# Substitutions in an antibody Fv directed at ribosomal protein uS17

A protein surface that mixes valines and glycines with acidic and basic side chains poses a double problem. A binder must cover small nonpolar groups closely, yet also compensate the neighbouring charges for any water it displaces. The bacterial small ribosomal subunit protein uS17 presents such a surface across its strands and adjoining loops, and the binder considered here is an antibody Fv. All structures are computed, and every statement about binding rests on a prediction of the interface, with nothing measured.

The target sequence is: MPKRILQGVVVSDKQNKTVVVKVERRFTHPLFQKTVRRTKNYHAHDENGAFKVGDSVTIEETAPISKLKRWRVVEATAEA

The starting Fv is: VH: EVQLVESGGGLVQPGGSLRLSCAASGFDFSFFAMTWVRQAPGKGLEWVSVINALGKTYYADSVKGRFTISRHNSKNTLFLQMNSLRAEDTAVYYCAREGARGRLYVWGQGTTVTVSS VL: DIQMTQSPSSLSASVGDRVTITCRASQSNKYGLNWYQQKPGKAPKLLIFAADKLATGAPSRFSGSGSGTDFTLTISSLQPEDFATYYCQQSNDHRSMTFGQGTKLEIK

Backbone model:
Amino acid sequence: MPKRILQGVVVSDKQNKTVVVKVERRFTHPLFQKTVRRTKNYHAHDENGAFKVGDSVTIEETAPISKLKRWRVVEATAEA
Amino acid sequence: EVQLVESGGGLVQPGGSLRLSCAASGFDFSFFAMTWVRQAPGKGLEWVSVINALGKTYYADSVKGRFTISRHNSKNTLFLQMNSLRAEDTAVYYCAREGARGRLYVWGQGTTVTVSS
Amino acid sequence: DIQMTQSPSSLSASVGDRVTITCRASQSNKYGLNWYQQKPGKAPKLLIFAADKLATGAPSRFSGSGSGTDFTLTISSLQPEDFATYYCQQSNDHRSMTFGQGTKLEIK
Repeated sequence: MPKRILQGVVVSDKQNKTVVVKVERRFTHPLFQKTVRRTKNYHAHDENGAFKVGDSVTIEETAPISKLKRWRVVEATAEA
Repeated sequence: EVQLVESGGGLVQPGGSLRLSCAASGFDFSFFAMTWVRQAPGKGLEWVSVINALGKTYYADSVKGRFTISRHNSKNTLFLQMNSLRAEDTAVYYCAREGARGRLYVWGQGTTVTVSS
Repeated sequence: DIQMTQSPSSLSASVGDRVTITCRASQSNKYGLNWYQQKPGKAPKLLIFAADKLATGAPSRFSGSGSGTDFTLTISSLQPEDFATYYCQQSNDHRSMTFGQGTKLEIK
């Protein structure tokens, strides 16, 4: 089964080895023809404590690490 | 095409103010931290300020209290408000898109600020 | 604050030479250690990131090495377009960053 990956921004780094990552989705509303933004927060494992609030990151779906953690943080792809 | 274009530089007297803009295109501006770096004539690069994707700001000690970085994500624009300008603020000012771990992959071409009597 | 000491401040070399530039950081952080090339009148360009990884579009003759506090940029066979000023840079996780003072590489 392919693992899901998502891109977002770290919004909390206060827990040991855990960051909260905000993921934003954008789409055009079919009736109003304007951009709509939706967000969801994910708890992601940060094994090395390498990420801080404000970092742009990629999270990868994993087997559950704990009750709430089904994601791990990987470094965002640095594309030009 | 990914681009950053600075504007707003010019000649200003000591104690004056100036507002720099940086127009971004070709990428999701709201996703990235944005940085100002300056370079005095004949000198090296000096970091000035950063605003992260959540709007949190940080400043070099040399400009703290005088400069304000801000962003307008819906207009893809970064700003630097410079107050109480001094001769040592004379430089080319670059905006840059900051990647992970402070990597500056994308730079603008710079705008020149000259502070003199 | 991270202090960055770059050496030499300038050097002259001939096309084809192997060139080495060093950077000493006051604190260890190879993942935030980057190298930039700047030509006169132009913005800097990222060459090396994370101490030893080549940036997209950078020529393979450039390489980086080092760990701890000592880092090196090497050009294996100098080309005419490599005459420029080179800067090392280290970042503190989006809160601040420091550049070395630069190394001007000139044609002999």

Binder residues are labelled heavy or light and numbered sequentially along each chain. Each variant is compared with its parent, the best design up to that point.

## Heavy L54S

Heavy L54S, in CDR-H2, ranks lower than the starting design. A branched nonpolar side chain gives way to a small hydroxyl group, but neither design is placed reliably on the target, so no particular contact accounts for the loss.

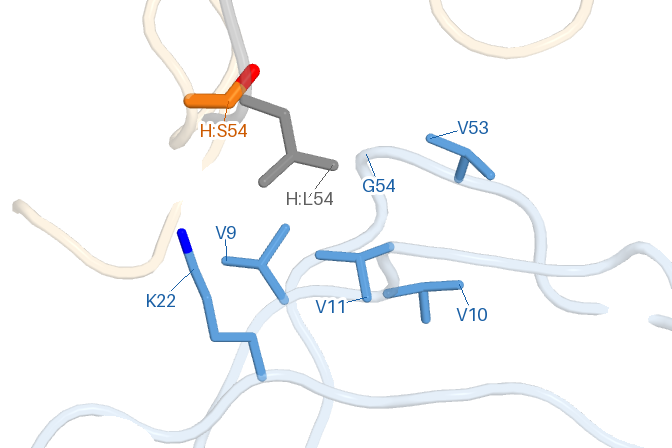
Heavy L54S is shown with the old side chain in gray, the new one in orange and target residues, including Val9, Val11 and Gly54, in blue. Dashes in these pictures mark polar contacts in a single prediction; the discussion ignores those that don't recur across predictions.

## Heavy A53E

With heavy A53E, in the same loop, predicted affinity is lower. Glutamate adds both bulk and negative charge, and the binding geometry remains too uncertain to separate their effects.

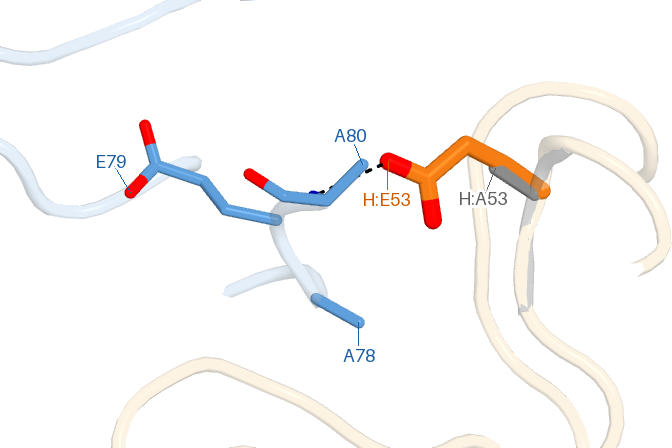
Heavy A53E appears near target Ala78, Glu79 and Ala80, with the old binder superimposed on the new pose.

## Heavy F32Q, L54F, R101I and Y105Q

Combining heavy F32Q, L54F, R101I and Y105Q makes computed binding go down. The substitutions remove aromatic rings from CDR-H1 and CDR-H3, add one to CDR-H2 and delete a positive charge. No dependable pose emerges, and no single change can be blamed.

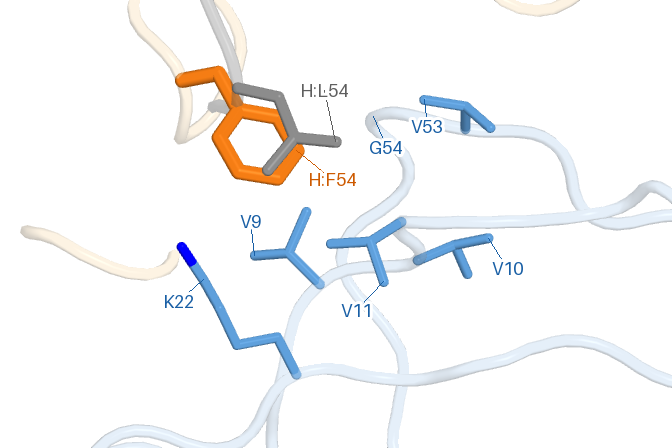
Heavy L54F is drawn with target Val9, Val11, Val53 and Gly54.

## Heavy A53L

The heavy A53L variant is expected to be a weaker binder. Its placement is again unresolved, although the losses with both leucine and glutamate suggest that this position prefers a small side chain. The starting design remains the parent.

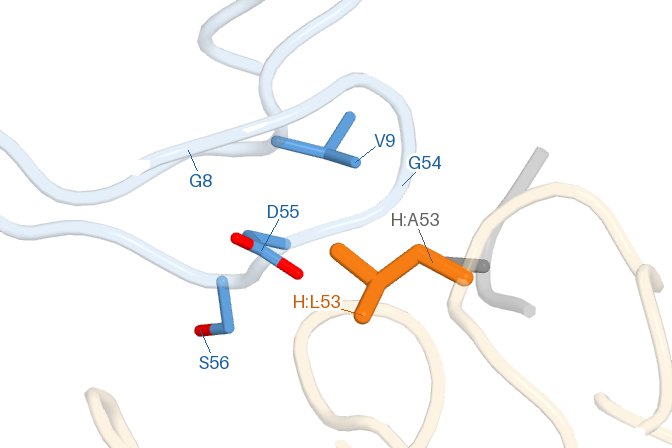
Heavy A53L is shown beside target Gly8, Val9, Gly54 and Ser56.

## Light S91D

Light S91D, in CDR-L3, ranks higher and is carried forward. The Fv now adopts a definable pose, yet the new aspartate makes no consistent contact with the target. An effect on loop conformation or overall charge is possible, but direct contacts do not explain the gain.

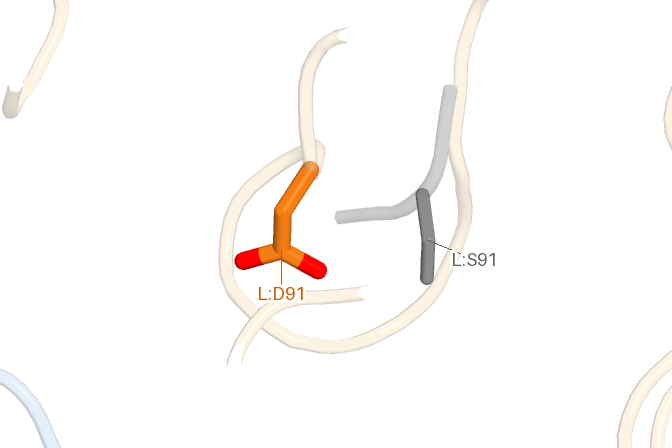
Light S91D is shown with no target residue near enough to draw.

## Heavy F31R and K56Q with light K53R and N92D

Computed binding goes up when heavy F31R and K56Q are combined with light K53R and N92D, and all four enter the parent. In CDR-H1, heavy Phe31 lies against target Gln7, Gly8, Val9 and Ser56, with a backbone hydrogen bond to Ser56. Arginine still rests on target Gln7 and Gly8 and hydrogen-bonds to Gln7 and Ser56, as suits an aliphatic stem with a polar tip.

In CDR-L2, light Arg53 forms a salt bridge with target Glu75, where lysine has no lasting partner. Heavy Gln56 only grazes target Val53, light Asp92 remains unengaged, and heavy Leu54 gains contact with target Val11. The arginines are plausible contributors, though neither is tested alone.

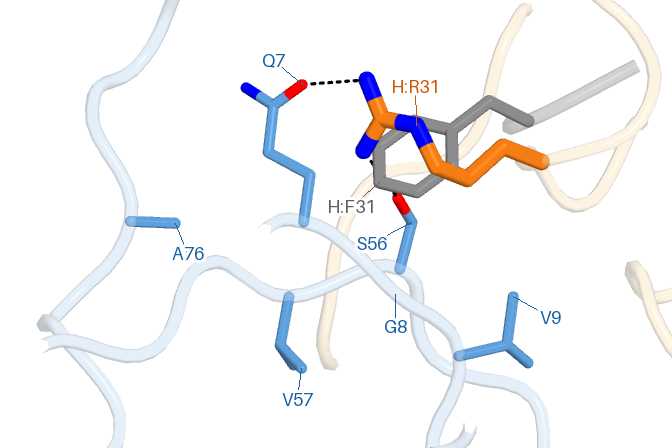
Heavy F31R is drawn with target Gln7, Gly8, Val9 and Ser56.

## Heavy F32N

Heavy F32N leaves predicted affinity about the same and is not retained. The phenylalanine in CDR-H1 sits against target Ser56, which asparagine scarcely reaches, and heavy Tyr105 also loses its contact with target Thr77. These contacts appear to contribute little in this parent.

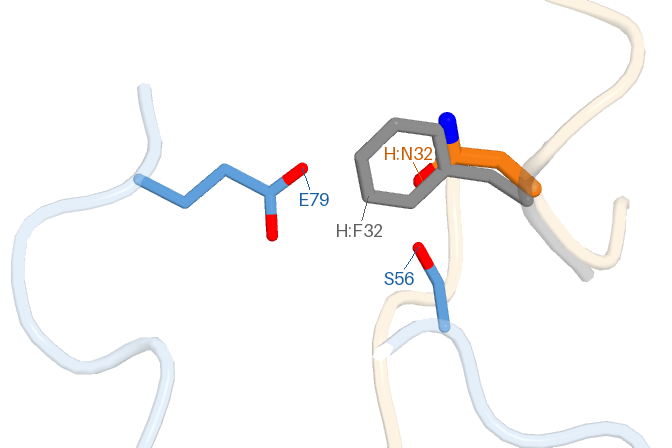
Heavy F32N appears with target Ser56 and Glu79.

## Heavy S30D and E98K with light D93E

The variant carrying heavy S30D, heavy E98K and light D93E ranks better and becomes the parent. The substituted residues offer no direct explanation. Both heavy positions previously lack stable contacts, and each now approaches a like charge: heavy Asp30 near target Glu24, and heavy Lys98 near target Lys52. Light Glu93 gives up the aspartate's marginal contact with that lysine.

The pose shifts, however. Heavy Arg101 forms a salt bridge with target Glu75, heavy Tyr105 moves from target Thr77 to Glu79, and light Lys30 hydrogen-bonds to the backbone of target Gly49. These gains may outweigh the separation of heavy Ala100 from target Asp55 and of light Tyr31 from target Asn48.

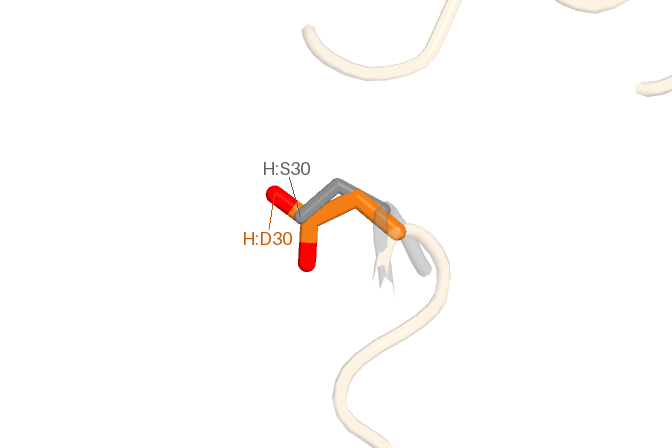
Heavy S30D is shown without target residues, none being close enough to include.

## Heavy R31F and Y105I with light R53K

Together, heavy R31F, heavy Y105I and light R53K lower the predicted affinity, so the parent stands. Heavy Phe31 still covers target Gln7 and Gly8, but the arginine's hydrogen bonds to Gln7 and Ser56 disappear. Light Lys53 fails to keep the salt bridge with target Glu75, whereas heavy Ile105 preserves the contact with Glu79. The lost polar interactions are the likeliest cause.

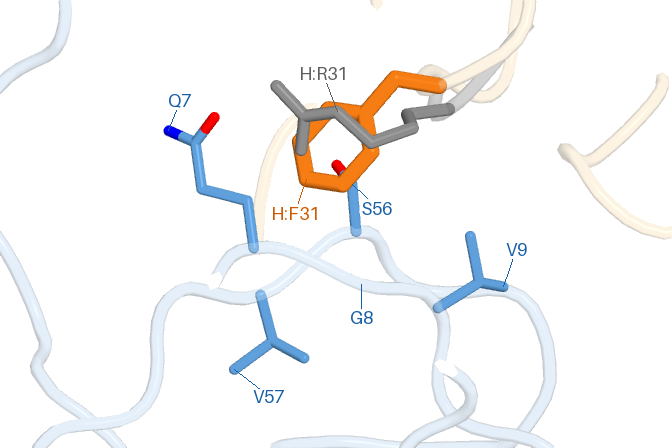
Heavy R31F is shown against target Gln7, Gly8, Val9 and Ser56.

## Light K30R

Light K30R, in CDR-L1, ranks about level with the parent, which keeps its lysine. Either residue touches target Gly49 and donates a hydrogen bond to its backbone, so the two seem interchangeable here. An added contact between heavy Tyr105 and target Ala80 brings no evident benefit.

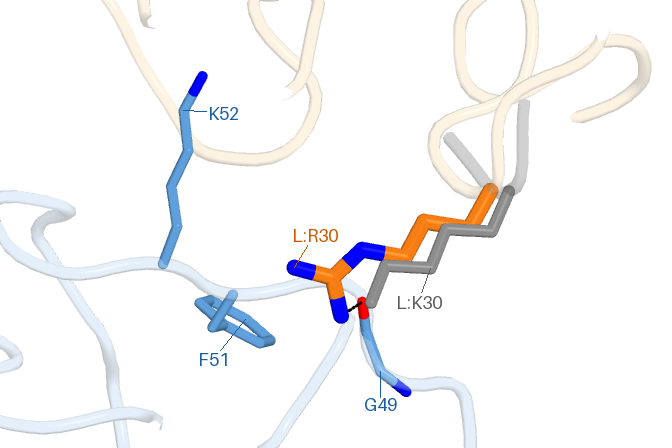
Light K30R is drawn with target Gly49, Phe51 and Lys52.

## Heavy L54W with light Y31H and F49S

Heavy L54W with light Y31H and F49S ranks far worse and is discarded. In the parent, heavy Leu54 nestles against target Val9, Val11 and Gly54, light Tyr31 meets target Ala50 and Lys52, and the framework residue light Phe49 covers target Thr77. The variant has no reliable pose. Tryptophan may crowd the valines while the smaller light-chain residues surrender packing, but these effects cannot be separated.

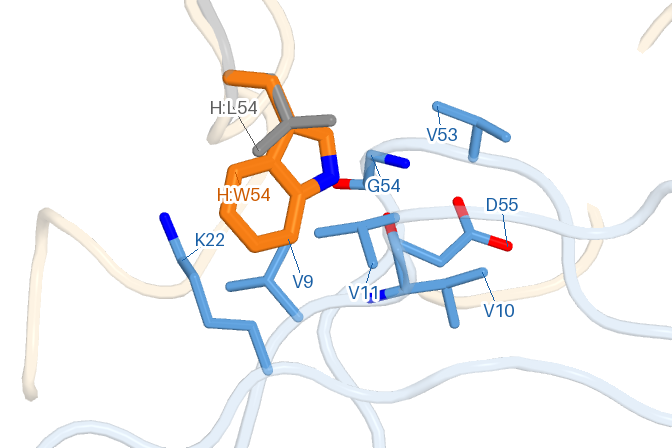
Heavy L54W appears near target Val9, Val11 and Gly54, with the variant superimposed on the earlier design's pose.

## Heavy R31F and K98E with light D92K

Computed binding falls steeply with heavy R31F, heavy K98E and light D92K, and none is kept. Heavy Phe31 retains only a backbone hydrogen bond to target Ser56. Light Lys92 loses the aspartate's backbone hydrogen bond to target Lys52 and may repel that residue. Elsewhere, heavy Phe32 leaves target Ser56 and heavy Asn52 leaves target Gly54.

Heavy Glu98 removes a like-charge approach to target Lys52, and contacts appear with target Asn48, Ala50 and Asp55, but these evidently do not compensate.

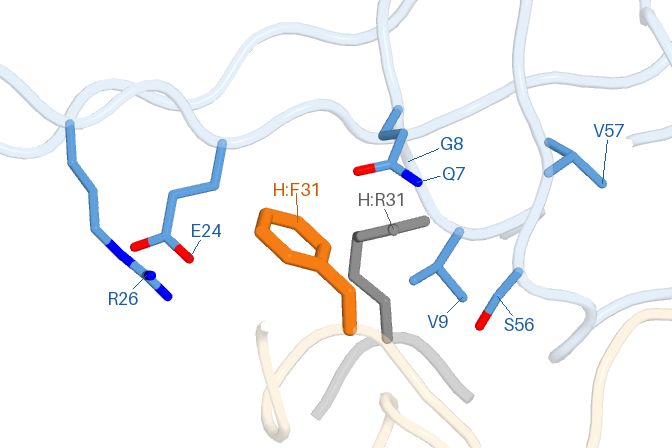
Heavy R31F is shown with target Gln7, Gly8, Glu24, Arg26 and Ser56.

## Heavy L54N

Heavy L54N is expected to give a far weaker binder, and leucine stays. Where the parent contacts target Val9, Val11 and Gly54, the variant cannot be placed with confidence. Because asparagine resembles leucine in shape but is polar, the result suggests that hydrophobic contact with the valines helps anchor the Fv.

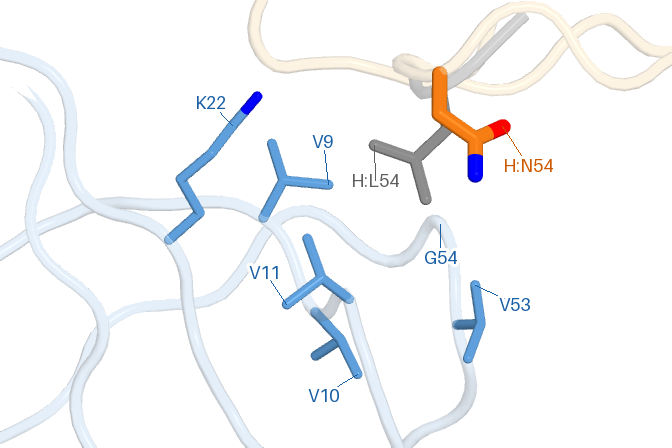
Heavy L54N is drawn beside target Val9, Val11 and Gly54.

## Heavy N52H

Predicted affinity is also much lower for heavy N52H, which is set aside. The CDR-H2 asparagine lies against target Gly54, and with histidine the pose becomes uncertain. Glycine permits a close approach to the backbone, which may leave too little room for a ring.

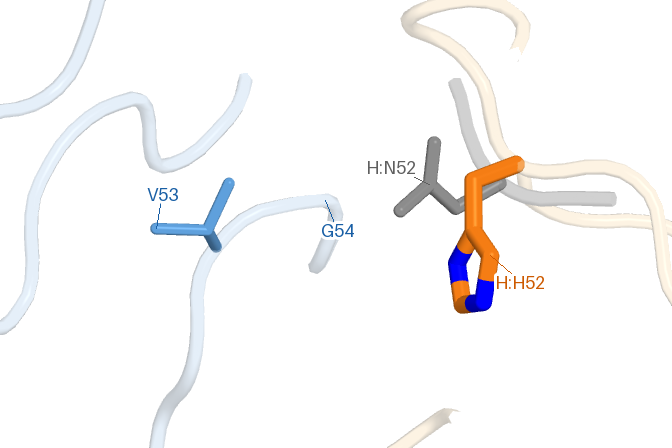
Heavy N52H appears with target Val53 and Gly54.

## Light R95N

Light R95N, in CDR-L3, ranks higher and passes into the parent. Arginine merely brushes target Val53, whereas asparagine hydrogen-bonds to target Lys52. Replacing a cation with a neutral acceptor probably gives that lysine a more favorable environment.

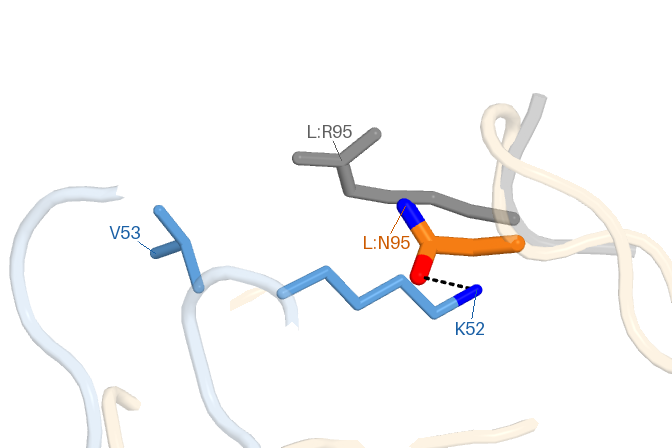
Light R95N is shown beside target Lys52 and Val53.

## Heavy N52Y and L54V with light D92G

The combination of heavy N52Y, heavy L54V and light D92G ranks far lower and is not adopted. The parent's heavy residues cover target Gly54 and the valine patch, while light Asp92 bonds through its backbone to target Lys52. No trustworthy pose survives the changes. Tyrosine may be too large, valine too short or glycine too flexible, and the variant does not distinguish among these.

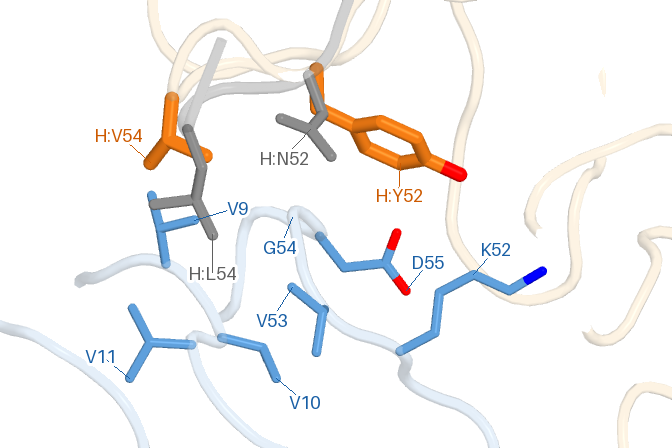
Heavy L54V and N52Y are drawn with target Val9, Val11, Lys52 and Gly54.

## The resulting design and the preferences of the site

The best design overall is: VH: EVQLVESGGGLVQPGGSLRLSCAASGFDFDRFAMTWVRQAPGKGLEWVSVINALGQTYYADSVKGRFTISRHNSKNTLFLQMNSLRAEDTAVYYCARKGARGRLYVWGQGTTVTVSS VL: DIQMTQSPSSLSASVGDRVTITCRASQSNKYGLNWYQQKPGKAPKLLIFAADRLATGAPSRFSGSGSGTDFTLTISSLQPEDFATYYCQQDDEHNSMTFGQGTKLEIK

It carries heavy S30D, F31R, K56Q and E98K and light K53R, S91D, N92D, D93E and R95N. It ranks far higher than the start, although its modelled interface is only moderately confident. In this model, heavy Asp30 forms a salt bridge with target Arg26 and light Asp91 with target Lys52, neither of which is seen when the substitution first appears.

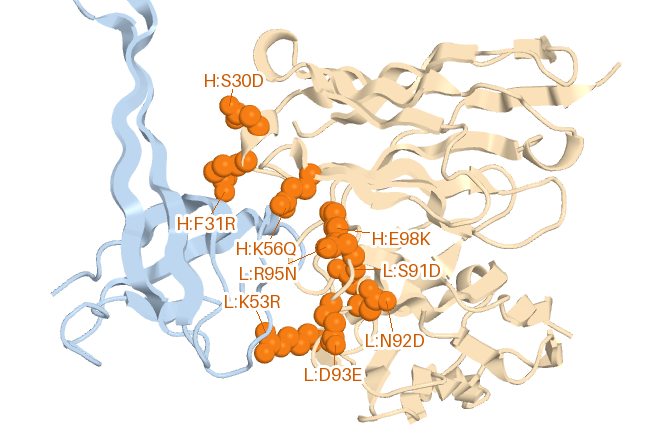
The whole final complex shows the target in pale blue, the binder in pale orange and the side chains that differ from the start as orange spheres.

On the target's strands, the predictions favor a compact, closely fitting CDR-H2: heavy Leu54 against target Val9 and Val11, a small heavy Ala53 beside it, and heavy Asn52 over target Gly54. Polar replacements at heavy 54, larger residues at heavy 53 and rings at heavy 52 are best avoided. Other hydrophobic residues at heavy 54 also rank lower, though only tested in combinations. At heavy 31, the evidence from combined substitutions favors arginine, which can both pack and hydrogen-bond around target Gln7 and Ser56.

On the loops, the predictions favor complementary polar groups. Target Glu75 pairs with light Arg53 and heavy Arg101, while target Lys52 is met by acidic or neutral acceptors at light 91, 92 and 95, where positive charge appears unwelcome. Heavy 32 and light 30 each tolerate the alternative tried. The preferred binder thus keeps leucine on the valine patch, offers arginine to target Glu75 and surrounds target Lys52 with oxygen acceptors.